The binder, a nanobody, covers a largely helical face of stage III sporulation protein D from a Clostridiales bacterium, along with the protein's N-terminal tail. All structures and binding effects described here come from calculation rather than experiment.

Target sequence: MSILSRPENLANYIINTRSTIRKTAIHFELSKSTVHIDVSKKLKAINMGLYRQVKEILDFNFDQRNIRGGEATKQKYLKLRNKVG

Starting nanobody: QVQLVESGGGLVQAGGSLRLSCAASGFTVSSNIMRWYRQAPGKEREWVAAISSGDGYTYYADSVKGRFTISRDNAKNTVYLQMNSLKPEDTAVYYCNVVYRINPYLYVEYWGQGTQVTVSA

Predicted starting complex, target first:
């Protein structure tokens, strides 16, 4: 058993819940900037694998922000959810 | 009491397939983040795949996307790694990993013992 660092805790929460940086900051009672630095700069330095997993979610959330009409985003989201057996 | 036992490793020719299993006890696989890692001789351990709790979103390292599939069987409390189109560079000891939340702010992790996968040219 190993206790994880704060950047790793934030990363695992985001990976498990697919929450935004803002929602994560609220949950952990931290500032948005603290969460952002932890899961980008600090996390990349200590755990590249977790960073890549978080980056995938951040990229997905960015794509969702850029897509007009929520239907395309909804379809993408539903396809990702339906991968679980 | 947390235990992870990997199996299914072996020797396979390039282009072949293997399915790894990770039998879990002491916790419920569907309630936790489950991951596969691997470590090749002389290299650092690297992340391969993950499946989240609940809805079970899957994540993959770029080097295995399209070839590997992580899945779970909740009735057997087991996680799988289906490995297709295997390459010699996939040769490694593969480790199962669990990360679970012991309170709203803190995660801990446990590791299995590993199973050897060898891919010959």
């Amino acid at each position: 058993m190993s206790i994880l660092s704060r950047p790793e805790n934030l990363a695992n929460y985001i990976i498990n819940t697919r929450s935004t940086i803002r929602k994560t900051a609220i949950h952990f009672e931290l500032s948005k900037s603290t969460v952002h630095i932890d899961v980008s700069k600090k996390l990349k330095a200590i755990n590249m694998g977790l960073y890549r997993q978080v980056k995938e979610i951040l990229d997905f959330n960015f794509d969702q922000r850029n897509i007009r009409g929520g239907e395309a985003t909804k379809q993408k989201y539903l396809k990702l959810r339906n991968k679980v057996g | 009491q947390v235990q992870l036992v990997e199996s299914g490793g072996g020797l396979v020719q390039a282009g072949g397939s293997l399915r790894l299993s990770c039998a879990a006890s002491g916790f419920t696989v569907s309630s936790n983040i489950m991951r596969w890692y691997r470590q090749a001789p002389g290299k650092e351990r690297e992340w391969v795949a993950a499946i989240s709790s609940g809805d079970g979103y899957t994540y993959y390292a770029d080097s295995v996307k399209g070839r590997f599939t992580i899945s779970r069987d909740n009735a057997k409390n087991t996680v799988y790694l289906q490995m297709n189109s295997l390459k010699p560079e996939d040769t490694a000891v593969y480790y199962c990993n669990v990360v679970y939340r012991i309170n709203p702010y803190l995660y801990v992790e446990y590791w299995g013992q590993g199973t050897q996968v060898t891919v010959s040219a």

Residues are numbered sequentially along each chain, not by an antibody scheme. The nanobody's CDR1 and CDR2 meet target residues N12, I15, N16, R18 and Q53, while CDR3 follows the tail, M1 to L4, and reaches N9, Y13, H27 and F28. Each mutant is built on and compared with the template, the best design so far.

## Mutant 1: Y59N

Y59N, in CDR2, is predicted to bind more weakly. The tyrosine lies against target I15, Q53, E56 and I57 and hydrogen-bonds to R18 and the I15 backbone. Asparagine is probably too short to span this patch, though the mutant gives no reliable pose to inspect.

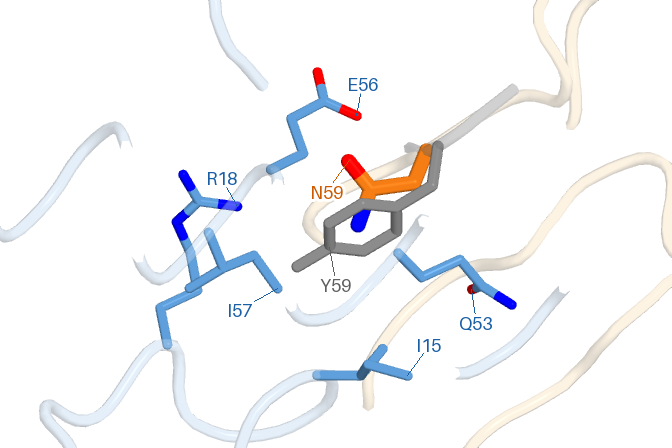
Y59N beside target I15, R18, Q53, E56 and I57, with the old side chain gray, the new one orange and target residues blue. Throughout, dashed lines are the polar contacts of just the one model drawn; the text follows the consensus of the predictions, so the two can differ.

## Mutant 2: I33L and S53T

With I33L in CDR1 and S53T in CDR2, the modelled interface deteriorates sharply. Binder I33 rests on target N12 and N16, and binder S53 hydrogen-bonds to N16. Altered branching around N16 may spoil the fit, but the mutant's placement is uncertain and neither substitution can be singled out.

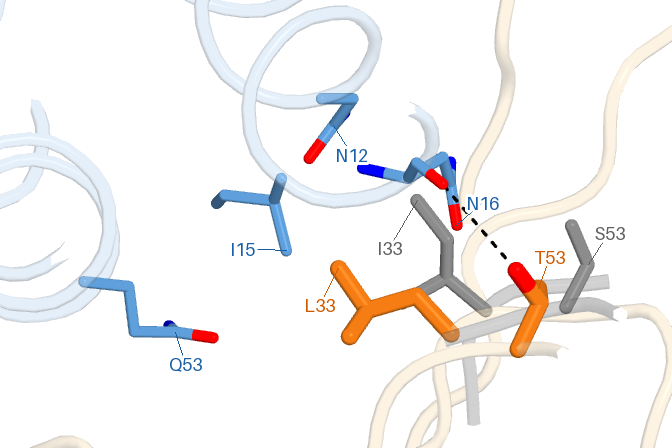
I33L and S53T with target N12, I15, N16 and Q53.

## Mutant 3: Y57P and Y107F

The calculation strongly disfavors Y57P with Y107F. In CDR2, Y57 contacts target R18 and hydrogen-bonds to Y77; in CDR3, Y107 sits against target L4, N9, N12 and Y13. Proline removes an aromatic ring and constrains the backbone, while phenylalanine drops a hydroxyl. No dependable pose emerges, and either could be responsible.

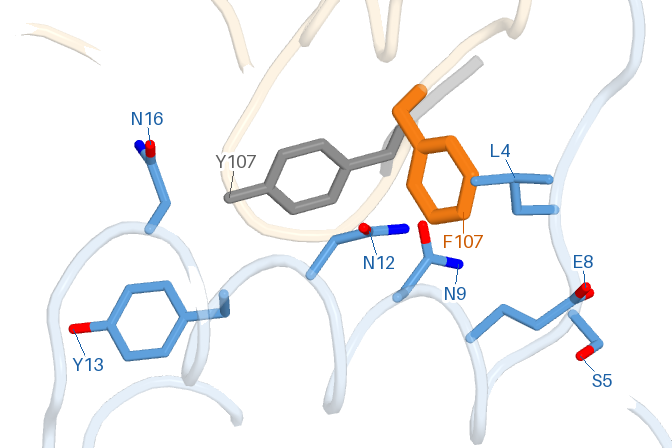
Y107F, laid onto the earlier design's pose, with target L4, S5, E8, N9, N12, Y13 and N16.

## Mutant 4: I33V

I33V underperforms badly in silico. Valine keeps isoleucine's branching and lacks just one carbon, yet the mutant cannot be placed with confidence. This suggests that the contact with target N12 and N16 needs isoleucine's full reach.

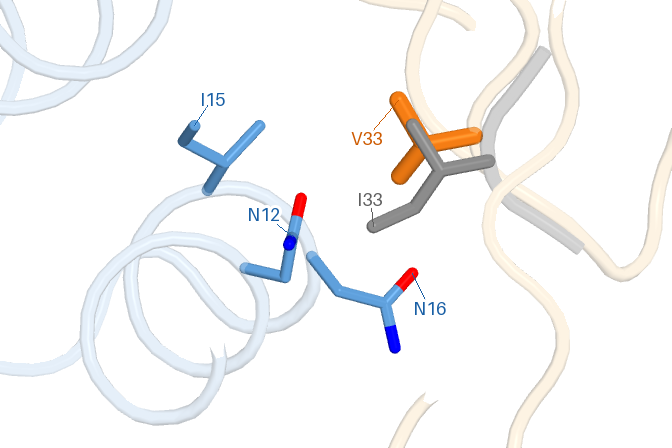
I33V near target N12, I15 and N16.

## Mutant 5: Y105L

Y105L, in CDR3, leaves predicted binding about the same. Leucine retains the tyrosine's contact with target F28 and adds H27, while binder Y107 loses its packing against target L4. An aromatic ring seems optional here, and the template keeps tyrosine.

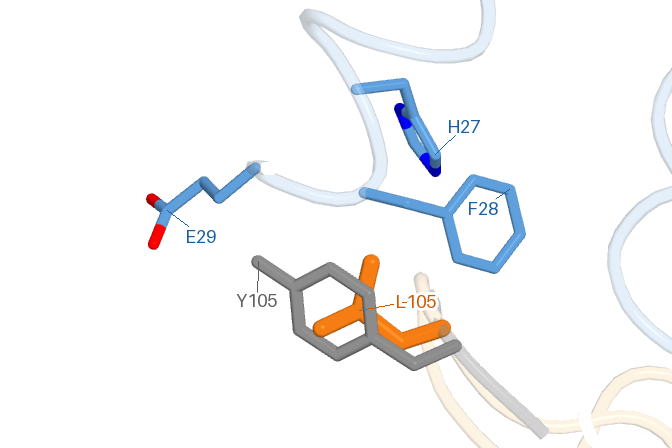
Y105L alongside target H27, F28 and E29.

## Mutant 6: L106F

The calculation is indifferent to L106F, also in CDR3. Leucine leans on target I3, whereas phenylalanine only grazes L4 and N9. The hydrophobic contact with I3 apparently matters little, and the substitution is not kept.

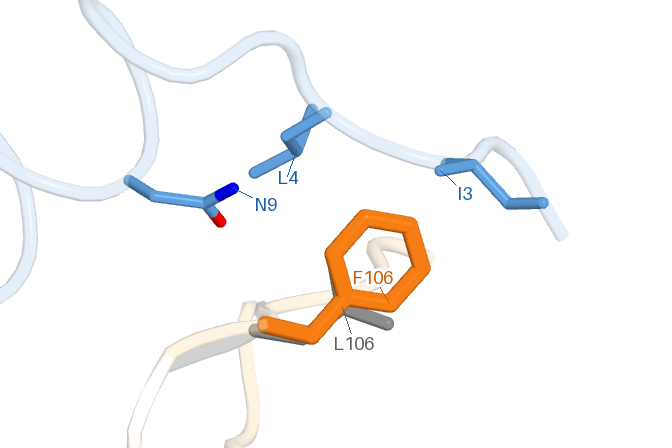
L106F with target I3, L4 and N9.

## Mutant 7: I33A

I33A is predicted to bind far more weakly, with no trustworthy pose. Alanine removes most of the side chain that covers target N12 and N16. As with valine, a gap at this spot is a plausible cause.

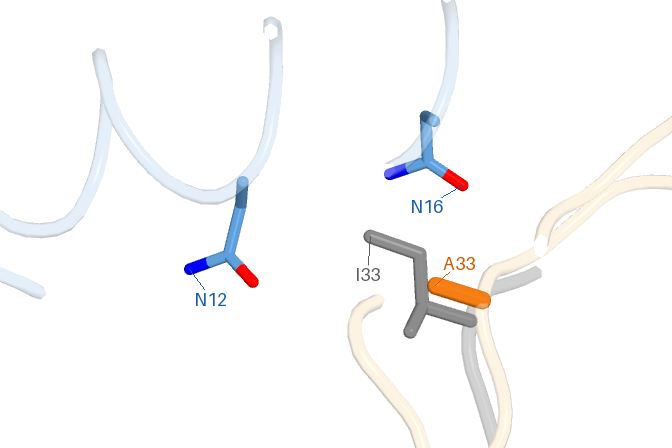
I33A opposite target N12 and N16.

## Mutant 8: D55N and R101Q

D55N in CDR2 together with R101Q in CDR3 is favored by the calculation and becomes the template. Binder D55 only brushes target Y77 and R81, as R101 does Y13 and H27. Neither neutral replacement holds a steady target contact, and binder L106 loses its packing against I3. The contacts do not explain the gain, and the credit cannot be divided.

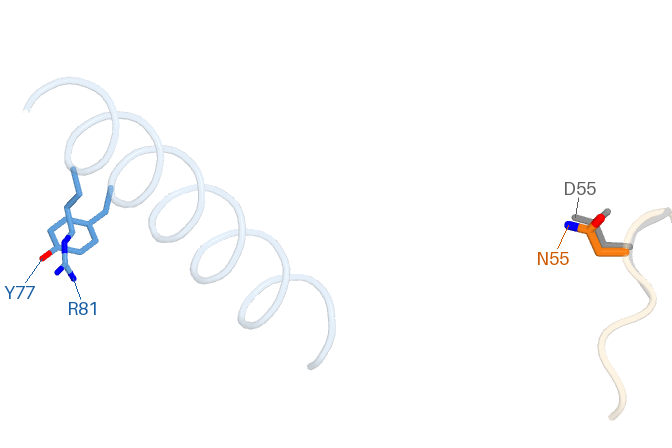
D55N with target Y77 and R81.

## Mutant 9: Y105F

Y105F performs on a par with the template in silico and is set aside. Both tyrosine and phenylalanine rest against target F28 and hydrogen-bond to N9 through their backbone. Like leucine, phenylalanine suggests that a sizeable hydrophobic group suffices without the hydroxyl.

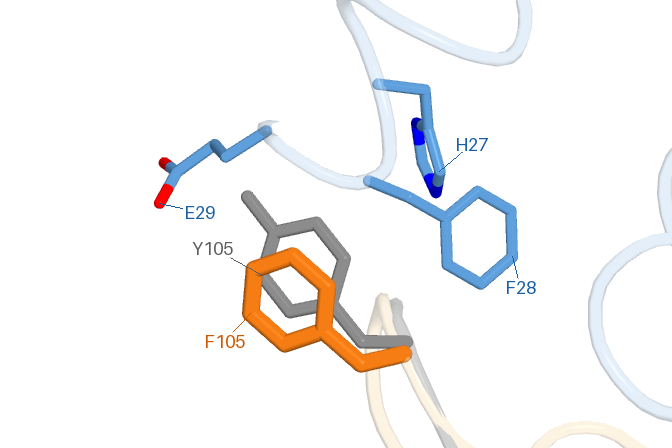
Y105F next to target H27, F28 and E29.

## Mutant 10: S52N

The modelled interface deteriorates greatly with S52N in CDR2. Serine lightly touches target I15 and N16; asparagine instead skims I15 and Q53, and binder R35 loses its hydrogen bond to Q53. A residue with little contact may still occupy a space too tight for anything larger.

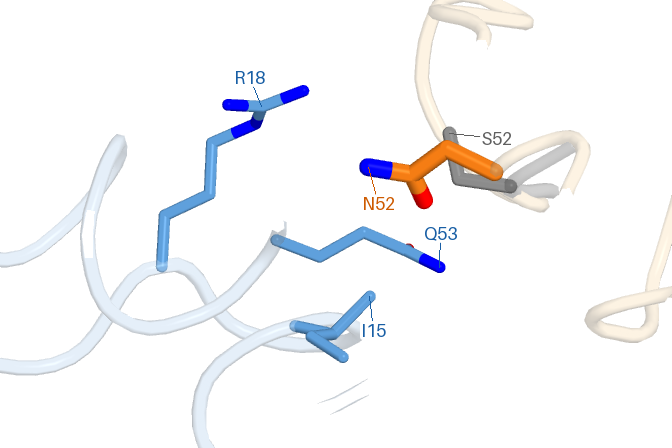
S52N with target I15, R18 and Q53, the old binder laid onto the new pose.

## Mutant 11: L106F

On the current template, L106F again makes no real difference to predicted binding. Leucine now only grazes target N9, and phenylalanine makes marginal contact with I3 and N9. Extra hydrophobic bulk seems to find little to grip, so the template stands.

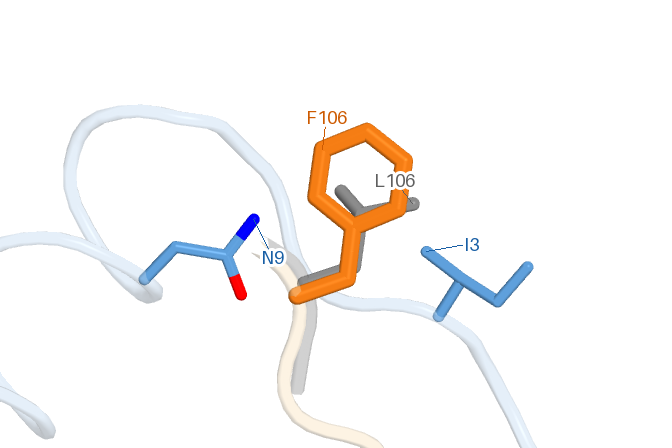
L106F near target I3 and N9.

## Mutant 12: E109V

E109V, in CDR3, underperforms in silico. Valine preserves the backbone hydrogen bond with target S2 and the contact with L4. Elsewhere, binder I33 gains contact with target I15, but Y59 and Y107 lose their hydrogen bonds to the backbones of I15 and L4, respectively. The cost may come from a shift across the interface.

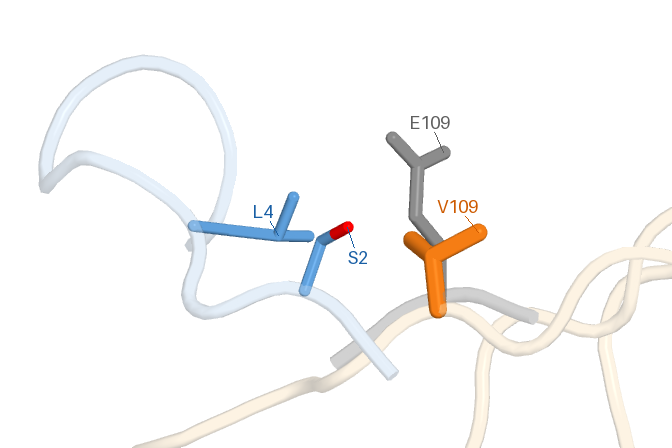
E109V beside target S2 and L4.

## Mutant 13: Y59N

Y59N is heavily disfavored by the calculation on this template. Asparagine makes only glancing contact with target Q53 and E56, giving up the tyrosine's packing against I15, Q53 and I57 and its hydrogen bonds to R18 and the I15 backbone. This supports the inference that a polar group needs a long, broad scaffold here.

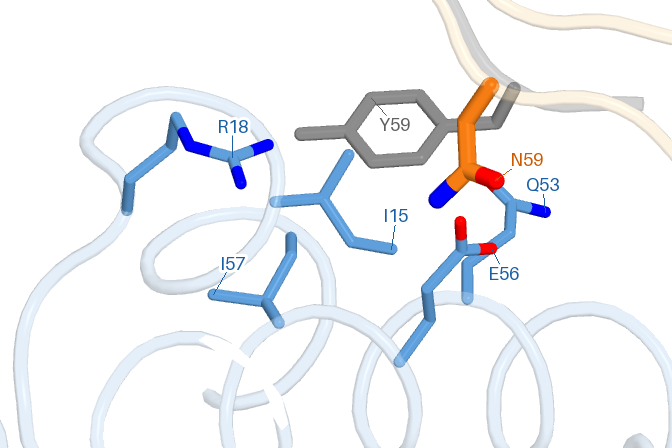
Y59N among target I15, R18, Q53, E56 and I57.

## Mutant 14: L106Q

L106Q is predicted to bind more tightly and is carried forward. Where leucine hardly reaches target N9, glutamine hydrogen-bonds to N9 and the L4 backbone and lies against I3. Binder S52 also settles against target N16. The flexible amide probably satisfies polar partners that leucine and phenylalanine side chains cannot.

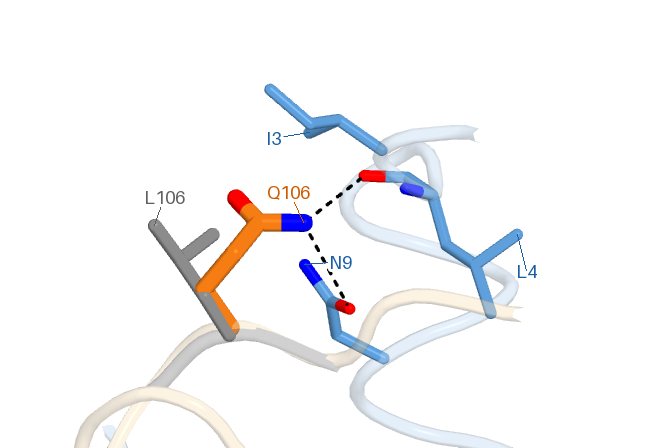
L106Q with target I3, L4 and N9.

## Mutant 15: V99A

V99A, in CDR3, outperforms the template in silico and replaces it. Valine presses against target N12, which alanine only just reaches, and binder Q106 loses its packing against I3. These lost contacts do not account for the gain, although a smaller residue might ease crowding around N12.

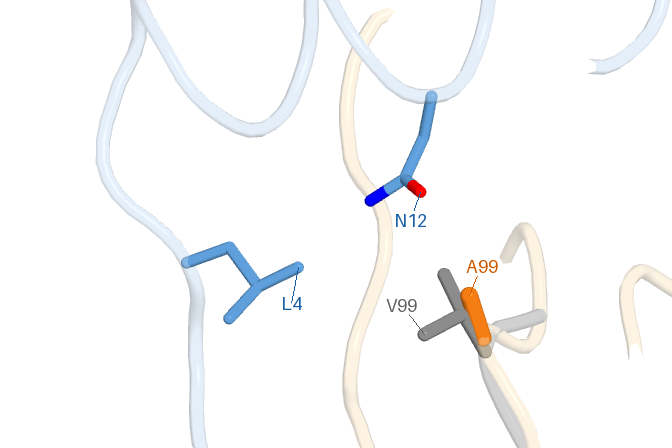
V99A near target L4 and N12.

## Mutant 16: I33F and E109F

Combining I33F with E109F gives much weaker predicted binding and no convincing pose. In the template, I33 fits against target N12 and N16, while E109 pairs with the S2 backbone and contacts L4. A bulky ring might disrupt either site, and this mutant cannot tell them apart.

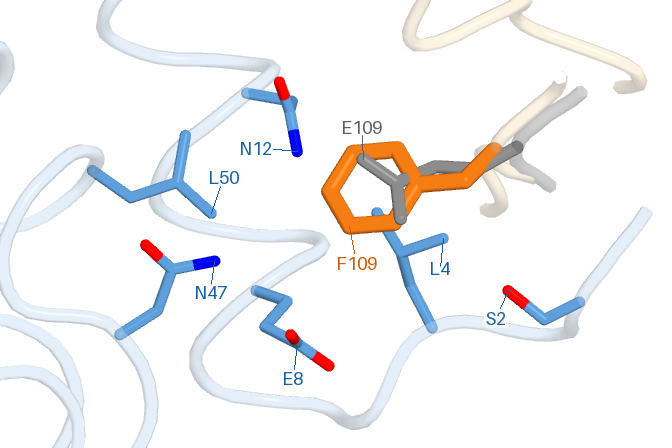
E109F with target S2, L4, E8, N12, N47 and L50.

## What the target wants

The best design is mutant 15, which carries D55N, V99A, R101Q and L106Q. It has a confidently modelled interface and is predicted to bind far more tightly than the starting nanobody.

Final nanobody: QVQLVESGGGLVQAGGSLRLSCAASGFTVSSNIMRWYRQAPGKEREWVAAISSGNGYTYYADSVKGRFTISRDNAKNTVYLQMNSLKPEDTAVYYCNVAYQINPYQYVEYWGQGTQVTVSA

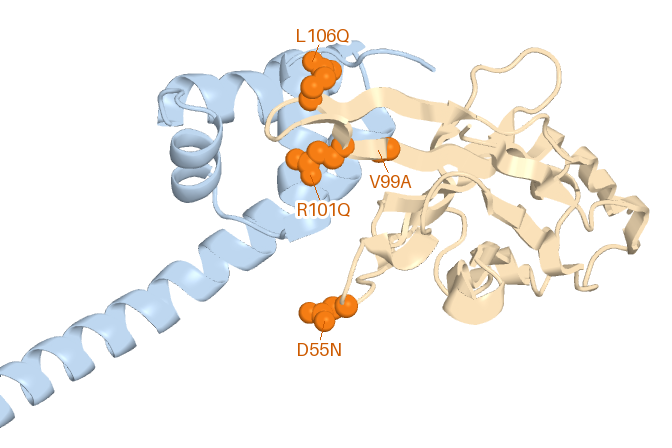
The whole final complex, with the target pale blue, the binder pale orange and side chains that differ from the start as orange spheres.

On the helical face, the predictions favor isoleucine at binder position 33 against target N12 and N16, a small serine at 52, and tyrosine at 59, bridging I15, R18, Q53 and I57. Binder R35, W47, S53 and Y57 complete this patch, though none is tested alone.

Along the tail, binder Y107 and E109 pair backbone to backbone with target L4 and S2, while V108 and Y110 cover the N-terminus. Here the predictions favor glutamine at 106, hydrogen-bonding to target N9 and the L4 backbone, and glutamate over valine at 109. Position 105 accepts tyrosine, phenylalanine or leucine against target F28. Alanine is preferred to valine at 99, and neutral amides at 55 and 101 are favored as a pair.

The calculations argue against shrinking I33 or Y59 and enlarging S52, and they show no benefit from added hydrophobic bulk at 106.